Substitutions in a minibinder against a putative Magnetospirillum transcriptional regulator

The target was a putative transcriptional regulator from an unclassified Magnetospirillum, or possibly one domain of it: MSQVESEDLVPLSEMGSRLRTHRLARGWTLKQVAEASGLAISTVSKVERGQMSPTYDKLLQLSRGLGIDISELFGPPPEGTVARRSVVTRRDQAHRVSTPNYDYGYLAATLAGKTMVPATAWVKARSLKDFGPLLRHAGEEFLFVLSGVVEVHLDDREPVLLGQGESIYFDAGQGHAFLSVGNGDAEILVVLSGDDRR

The starting binder had 80 residues: MSLKLEPQAYEKDSDGYGSFIKVSGLLDGLPFSFKYYLKGYYKLDSSSLPEETVKEFRANVQAYLDEMLDFVQEQIKKQQ

Folding the sequences together gives this model.
């Protein structure tokens, strides 16, 4: 009984490898992906090599450029998915993505065709200087504070302080940043939606 | 990596599990083939490989995948 189950499908779903495989399956160069997604060649290269975790806007640009659903850059599809679509995400099953400003936990990440992209996030930045350029992306965004205090910046508007249980809904095409105020990182729930769901 | 991976050919195709890139060649001088599915799974055809070789391959599979994708990339460049 020394046989190894060599023909079984084994998960191997590192985001960079998945991006690279989608590119190579098309016979594309890094330049072609960069042009199709509107990203710098170096950004695409770093994501492929696992040297950068992309922000949501970059994930959206990559998936649009490749003509795939954003879920194809996350994990394998859930086995046994049926016509009535539901996915339970347990605490340890969120798809974790760490960026300089946020530690995301994307929920229901492998379900394709979602019109809402729900995630939790720990908010790491404490100032706009540390945050850097504001984020922008297509669609609408809802933010709900799970714990701590969040300072929300939208373009040049006066910032808004939100405490636990408070929320904001906004057009994500505005430049935006969320900062933690006080002791420890705030935790938020965000729900994002985009115009490219078709 | 202690295994010597020598990719020799690749192909792009689909089967009942989906679209994939397949790399074939030699692993420590023995025949192998490896499918990486766009959905984030792999299959190793290890029918000619010792059990210890398979265990080491699987323990370091990400590094071997990176090496195989480098091979595929170089083959595509030669075809341009």
């Amino acid at each position: 009984m020394s046989q190894v189950e060599s023909e079984d499908l084994v998960p191997l779903s590192e985001m960079g490898s998945r991006l690279r495989t989608h590119r190579l399956a098309r016979g594309w160069t890094l330049k072609q992906v960069a042009e199709a997604s509107g990203l710098a060649i170096s950004t695409v290269s770093k994501v492929e090599r696992g040297q950068m975790s992309p922000t949501y806007d970059k994930l959206l640009q990559l998936s649009r450029g490749l003509g795939i659903d954003i879920s194809e850059l996350f994990g394998p599809p859930p086995e046994g998915t049926v016509a009535r679509r539901s996915v339970v995400t347990r605490r340890d099953q969120a798809h974790r993505v760490s960026t300089p400003n946020y530690d995301y936990g994307y929920l229901a990440a492998t379900l394709a065709g979602k019109t809402m992209v729900p995630a939790t996030a720990w908010v790491k930045a404490r100032s706009l200087k540390d945050f850097g350029p504001l984020l922008r992306h297509a669609g609408e965004e809802f933010l709900f504070v799970l714990s701590g205090v969040v300072e929300v910046h939208l373009d040049d508007r006066e910032p808004v302080l939100l405490g636990q249980g408070e929320s904001i809904y906004f057009d994500a095409g505005q430049g935006h940043a969320f900062l933690s105020v006080g002791n420890g990182d705030a935790e938020i729930l965000v729900v994002l939606s985009g115009d490219d769901r078709r | 990596m202690s295994l010597k991976l020598e990719p020799q050919a690749y192909e792009k195709d689909s089967d009942g599990y989906g679209s994939f890139i397949k790399v074939s060649g030699l692993l420590d001088g023995l025949p192998f083939s490896f499918k990486y599915y766009l959905k984030g799974y792999y299959k190793l055809d290890s029918s000619s490989l010792p059990e210890e070789t398979v265990k080491e391959f699987r323990a370091n599979v990400q590094a071997y995948l990176d090496e195989m994708l480098d091979f595929v990339q170089e083959q595509i460049k030669k075809q341009q």

The site lay near the target's N-terminus, along a loop running from L9 to E14 and the helix from S17 to R26. The binder's fourth strand paired with the loop, while its second helix and neighboring strands met the target helix. Every structure and outcome here was computed, and none was tested experimentally. Each design was built on and compared with the reference, the best binder up to that point.

The first design combined K43->W and L44->H, and predicted binding was reduced. The lysine had lain against target D8 and L9, which the tryptophan only grazed, while position 44 stayed off the target. Binder Y36 also lost its contact with target T21 and its hydrogen bond to the target L12 backbone. An indole may have suited this acidic stretch less well than a flexible, positive side chain.

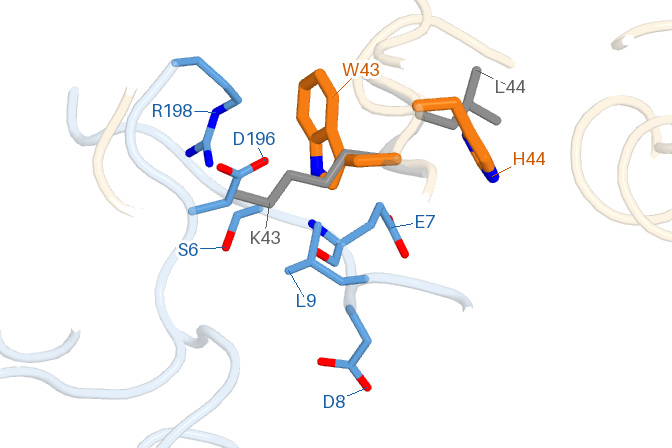
K43->W and L44->H near target D8 and L9, with the old binder laid onto the new pose; in close-ups, old side chains are gray, new ones orange and target residues blue. Dashes in these pictures mark polar contacts in a single prediction; the text counts only contacts that most of the models share.

With S46->K, S48->Q and Q73->E, the binder was predicted to bind more tightly. Q73 had hydrogen bonded to target R20 and R23, and the glutamate turned these into salt bridges while staying against target L24. K46 newly reached target E5 and S6, hydrogen bonding to the E5 backbone, although binder K43 let go of target D8. Position 48 made no lasting contact. Either new charge could have helped, and this design became the reference.

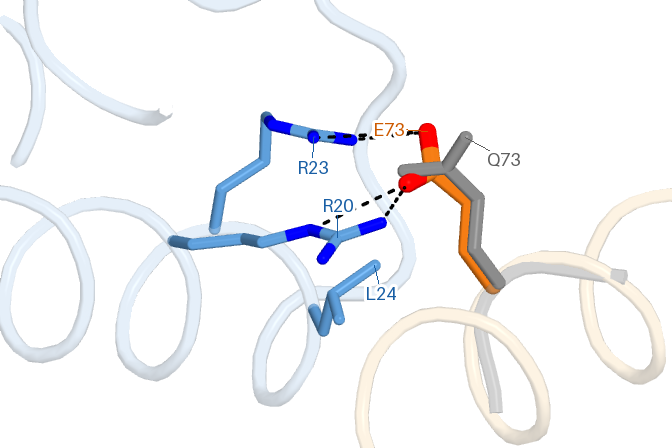
Q73->E with target R20, R23 and L24.

Y36->Q, L38->N and K46->N together were computed to be strongly unfavorable. L38 had covered target T21, H22 and A25, whereas the asparagine kept only H22. The glutamine at 36 touched target T21 but lost L12, and N46 no longer reached the target. Polar amides were probably poor replacements on this largely nonpolar surface, though losing K46 may also have mattered.

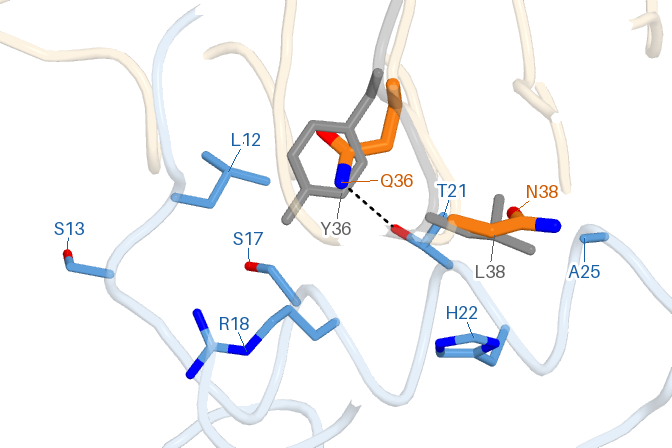
L38->N and Y36->Q with target L12, T21, H22 and A25.

Predicted binding fell with Y41->N and E73->D. The tyrosine had spread across target L9, V10, P11 and P76 and hydrogen bonded to the target G80 backbone; the asparagine reached only L9 and V10. D73 kept the salt bridges to target R20 and R23, so the missing ring was the likelier cause.

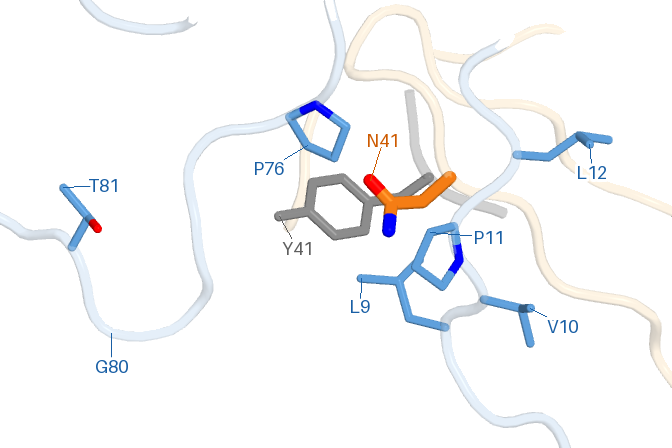
Y41->N with target L9, V10, P11, P76 and G80.

The pair K39->N and Q62->D was predicted to be very damaging. Q62 had rested against target E14 and hydrogen bonded to target S17. The aspartate lost that bond and put a negative charge beside E14, plausibly a repulsive arrangement. Position 39, previously only brushing the target, gained a backbone hydrogen bond to target R18, while that of binder L38 moved from R18 to H22.

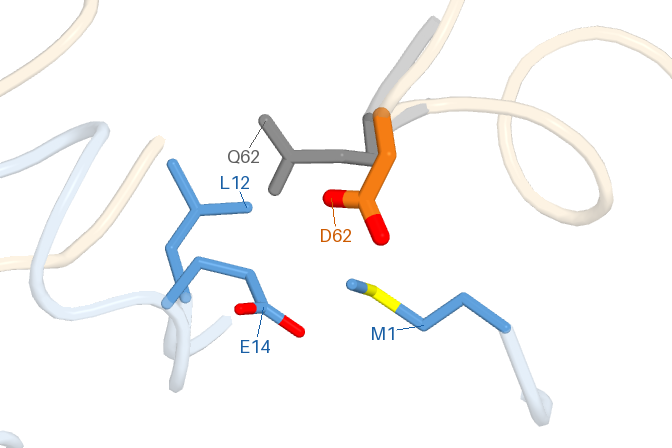
Q62->D near target L12 and E14, with the old binder laid onto the new pose.

F34->L with Q79->E was computed to be favorable and gave the new reference. Neither position held a contact with the target before or after. Binder L38 gained a backbone hydrogen bond to target H22, but binder I21 and Y36 left target T21, and Y36 lost its hydrogen bond to target L12. The contacts did not explain the gain, which may have arisen within the binder's fold.

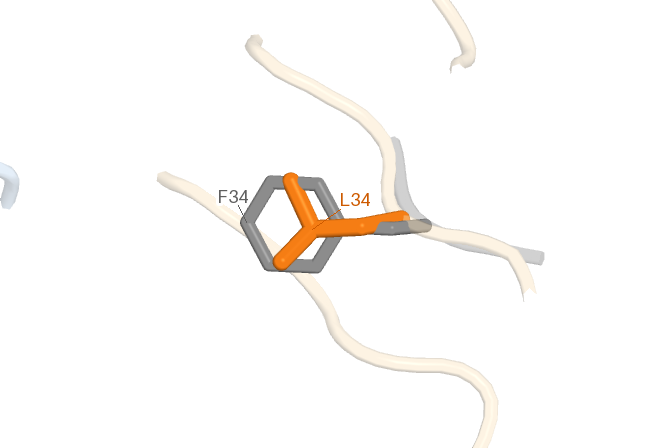
F34->L, with no target residue close enough to be drawn.

A design carrying Y17->F, L69->I and D70->P was predicted to bind far more weakly. It could not be placed reliably on the target, so its contacts were unknown. In the reference, Y17 had touched target L9, L69 had lain against target R20 and L24, and D70 had formed salt bridges with target R20 and R49. Proline removed that charge and could have distorted the helix, making it the main suspect.

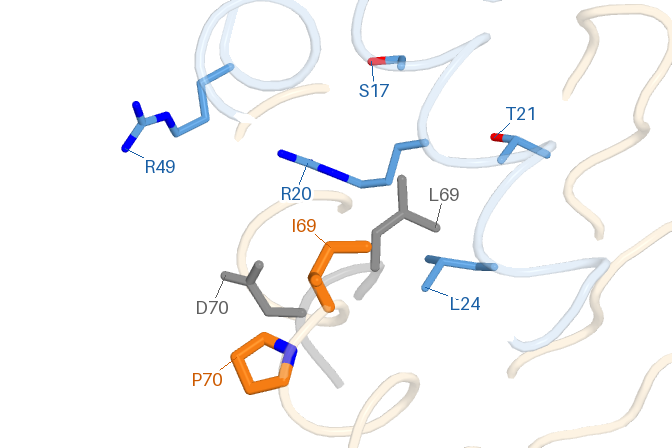
L69->I and D70->P with target R20, L24 and R49.

Predicted binding dropped sharply with L38->S and R58->W, and the pose was again uncertain. R58 had only skimmed target D8, whereas L38 had covered target T21, H22 and A25. Serine, like asparagine earlier, offered little nonpolar surface there, although the bulky tryptophan could have caused trouble of its own.

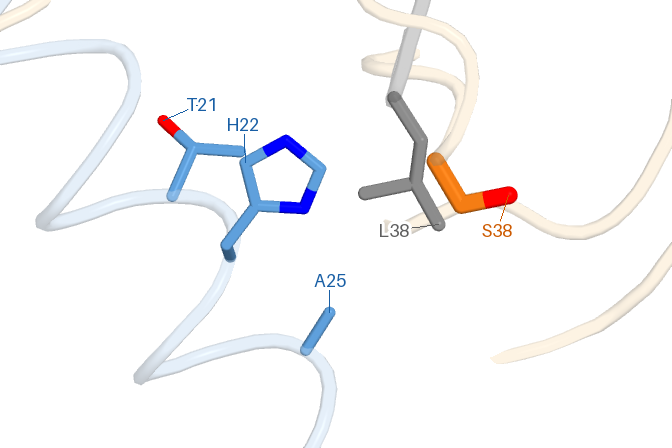
L38->S with target T21, H22 and A25.

Y36->I and L38->I were computed to be unfavorable as a pair. Position 36 exchanged target L12 for T21, while position 38 gave up T21 but kept H22, A25 and its backbone hydrogen bond. The penalty was smaller than in the designs with polar residues at 38, suggesting that hydrophobicity helped but shape also counted.

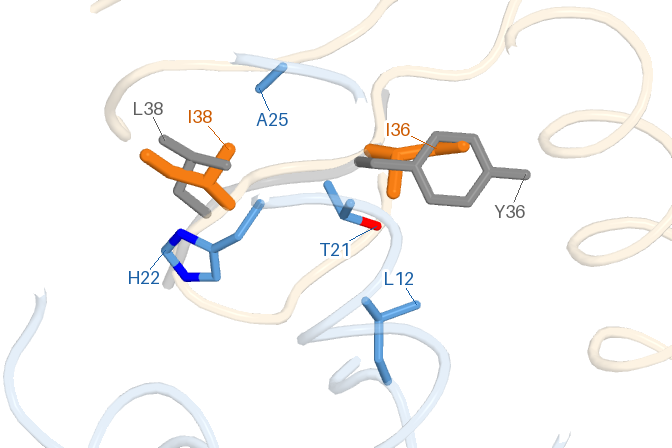
L38->I and Y36->I with target L12, T21, H22 and A25.

With K12->F and Y36->A, predicted binding was greatly reduced. The phenylalanine lay against target L24 and A25 but could not replace the lysine's hydrogen bond to the A25 backbone. The alanine lost target L12 and hardly reached T21. Binder I21, Y41 and L65 picked up contacts, while binder I76 and Q80 both lost target G27, suggesting a looser hold on the end of the target helix.

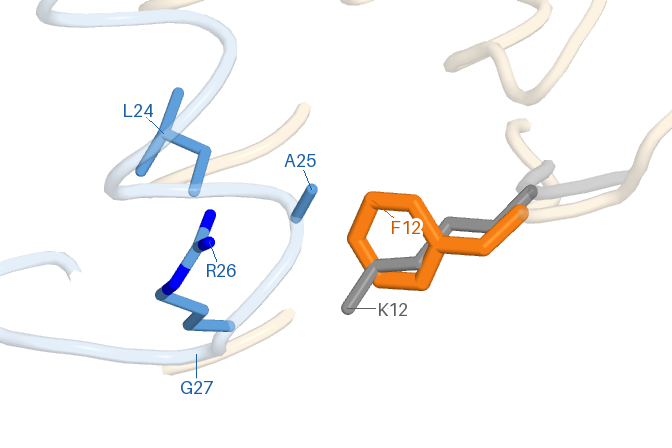
K12->F with target L24, A25, R26 and G27.

K12->E and D70->Q were predicted to be highly damaging, and no reliable pose emerged. The carbonyls at a helix's C-terminal end, where target A25 sat, generally favor a positive donor such as lysine over a carboxylate. Glutamine at 70 also could not form the former salt bridges to target R20 and R49. Either change could have accounted for the result.

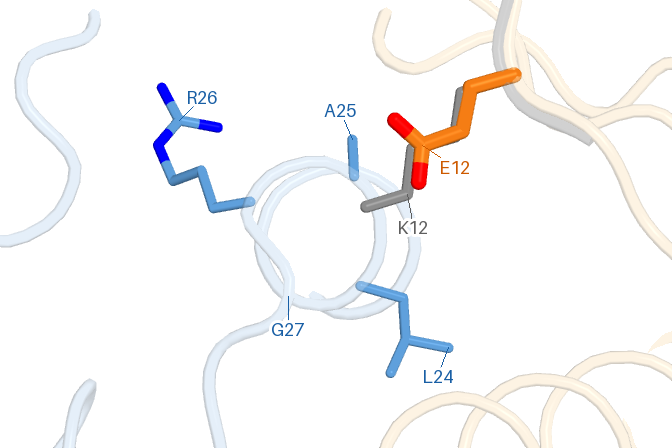
K12->E near target A25 and R26, with the variant laid onto the earlier design's pose.

Y17->L and R58->L left predicted binding essentially unchanged, and the reference was kept. Leucine at 17 touched target L9 as the tyrosine had, position 58 lost its marginal contact with target D8, and binder K12 gained a hydrogen bond to the target L24 backbone. Neither the aromatic ring nor the arginine appeared essential.

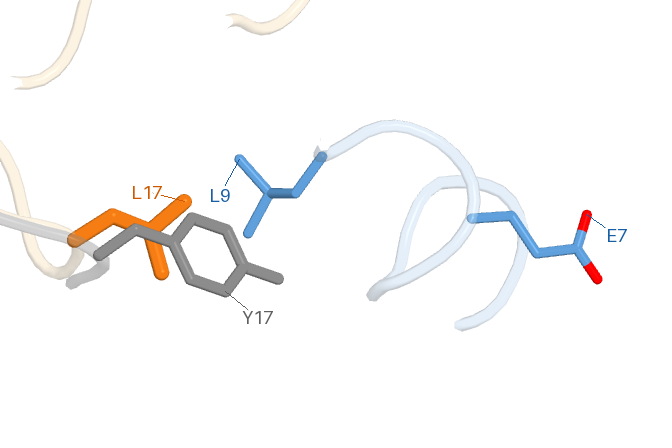
Y17->L with target E7 and L9.

The combination of Y17->H and V61->P was predicted to be advantageous and became the reference. Histidine preserved the contact with target L9, and position 61 had no persistent contact as either valine or proline. The contacts left the gain unexplained. Proline often suits the start of a helix, so it may have helped near the beginning of the binder's second helix.

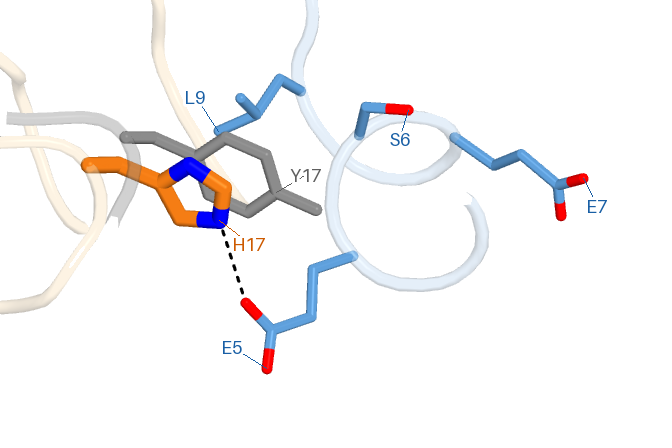
Y17->H with target E5, S6, E7 and L9.

G40->P with Q80->R was computed to be strongly unfavorable. The proline retained backbone hydrogen bonding to target L12 and added contacts with target L12, R18, G75 and P76. R80 bonded to the target G27 backbone as the glutamine had. No lost contact explained the result; the rigid ring may have crowded the site or strained a backbone that suited glycine.

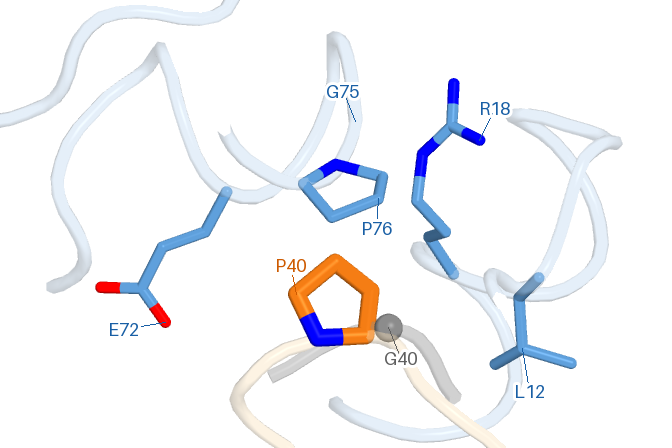
G40->P with target L12, R18, G75 and P76.

After H17->E, E73->N and E79->Q, the binder was predicted to bind much more weakly. N73 stayed against target L24, but its salt bridges to target R20 and R23 gave way to a hydrogen bond with R23 alone, consistent with a preference for an acid there. E17 still touched target L9, though it brought a negative charge toward the target's acidic N-terminal stretch. Position 79 remained out of contact.

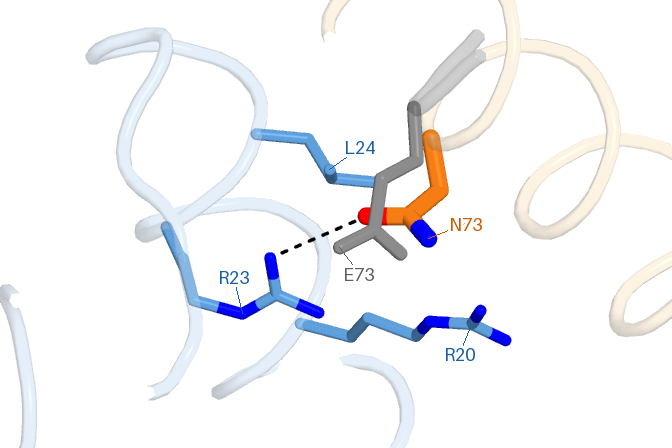
E73->N with target R20, R23 and L24.

Predicted binding was reduced by K43->R and D66->P. The arginine kept target L9 and traded D8 for a salt bridge with target E5. Position 66, previously just brushing target S17 and R20, gained a backbone hydrogen bond to R20, but binder Q62 lost its bond to S17. A proline well inside the helix may have cost more than the new contacts returned.

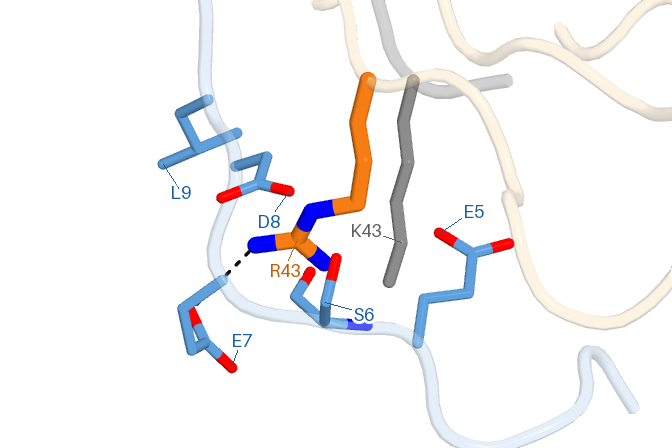
K43->R with target E5, D8 and L9.

K12->I and V72->L were computed to be unfavorable. The isoleucine lost the hydrogen bond to the target A25 backbone and scarcely met that residue, while L72 lay against target L24 as the valine had. As with phenylalanine and glutamate at 12, the missing lysine amine was a likely contributor.

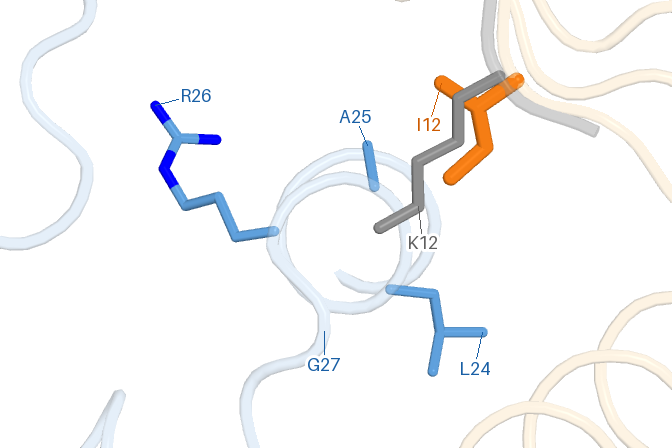
K12->I with target L24, A25, R26 and G27.

The best design overall was the one that introduced Y17->H and V61->P, and it also carried F34->L, S46->K, S48->Q, Q73->E and Q79->E. It had a confidently modelled interface and was predicted to bind far more tightly than the starting binder: MSLKLEPQAYEKDSDGHGSFIKVSGLLDGLPFSLKYYLKGYYKLDKSQLPEETVKEFRANPQAYLDEMLDFVEEQIKKEQ

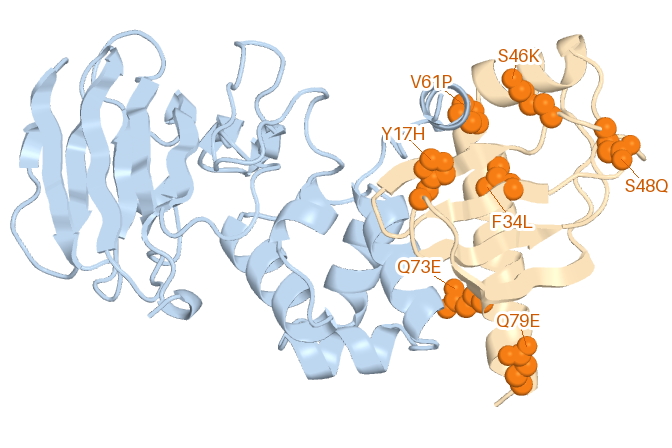
The whole final complex, with the target pale blue, the binder pale orange and side chains that differ from the start as orange spheres.

Because substitutions always came in groups, the preferences at single positions remained inferences. Along the target loop, the predictions favored backbone pairing of binder G40 and Y42 with target L12 and V10, a large aromatic at 41 over target L9 to P11 and P76, and tyrosine at 36 against target L12. Lysines at 43 and 46 suited the acidic stretch, with K46 finally forming a salt bridge to target D8. Binder position 17 accepted tyrosine, leucine or histidine.

Along the target helix, they favored leucine at 38 over target T21, H22 and A25, and nonpolar binder residues I21, L69, V72 and I76 around target L24. They also favored acids at 70 and 73 facing target R20 and R23, lysine at 12 bonding to the target A25 backbone, and a neutral glutamine at 62 beside target E14 and S17. They argued against small or polar replacements at 36, 38 and 41, an acid beside target E14, and proline at 40, 66 or 70, even where it added contacts.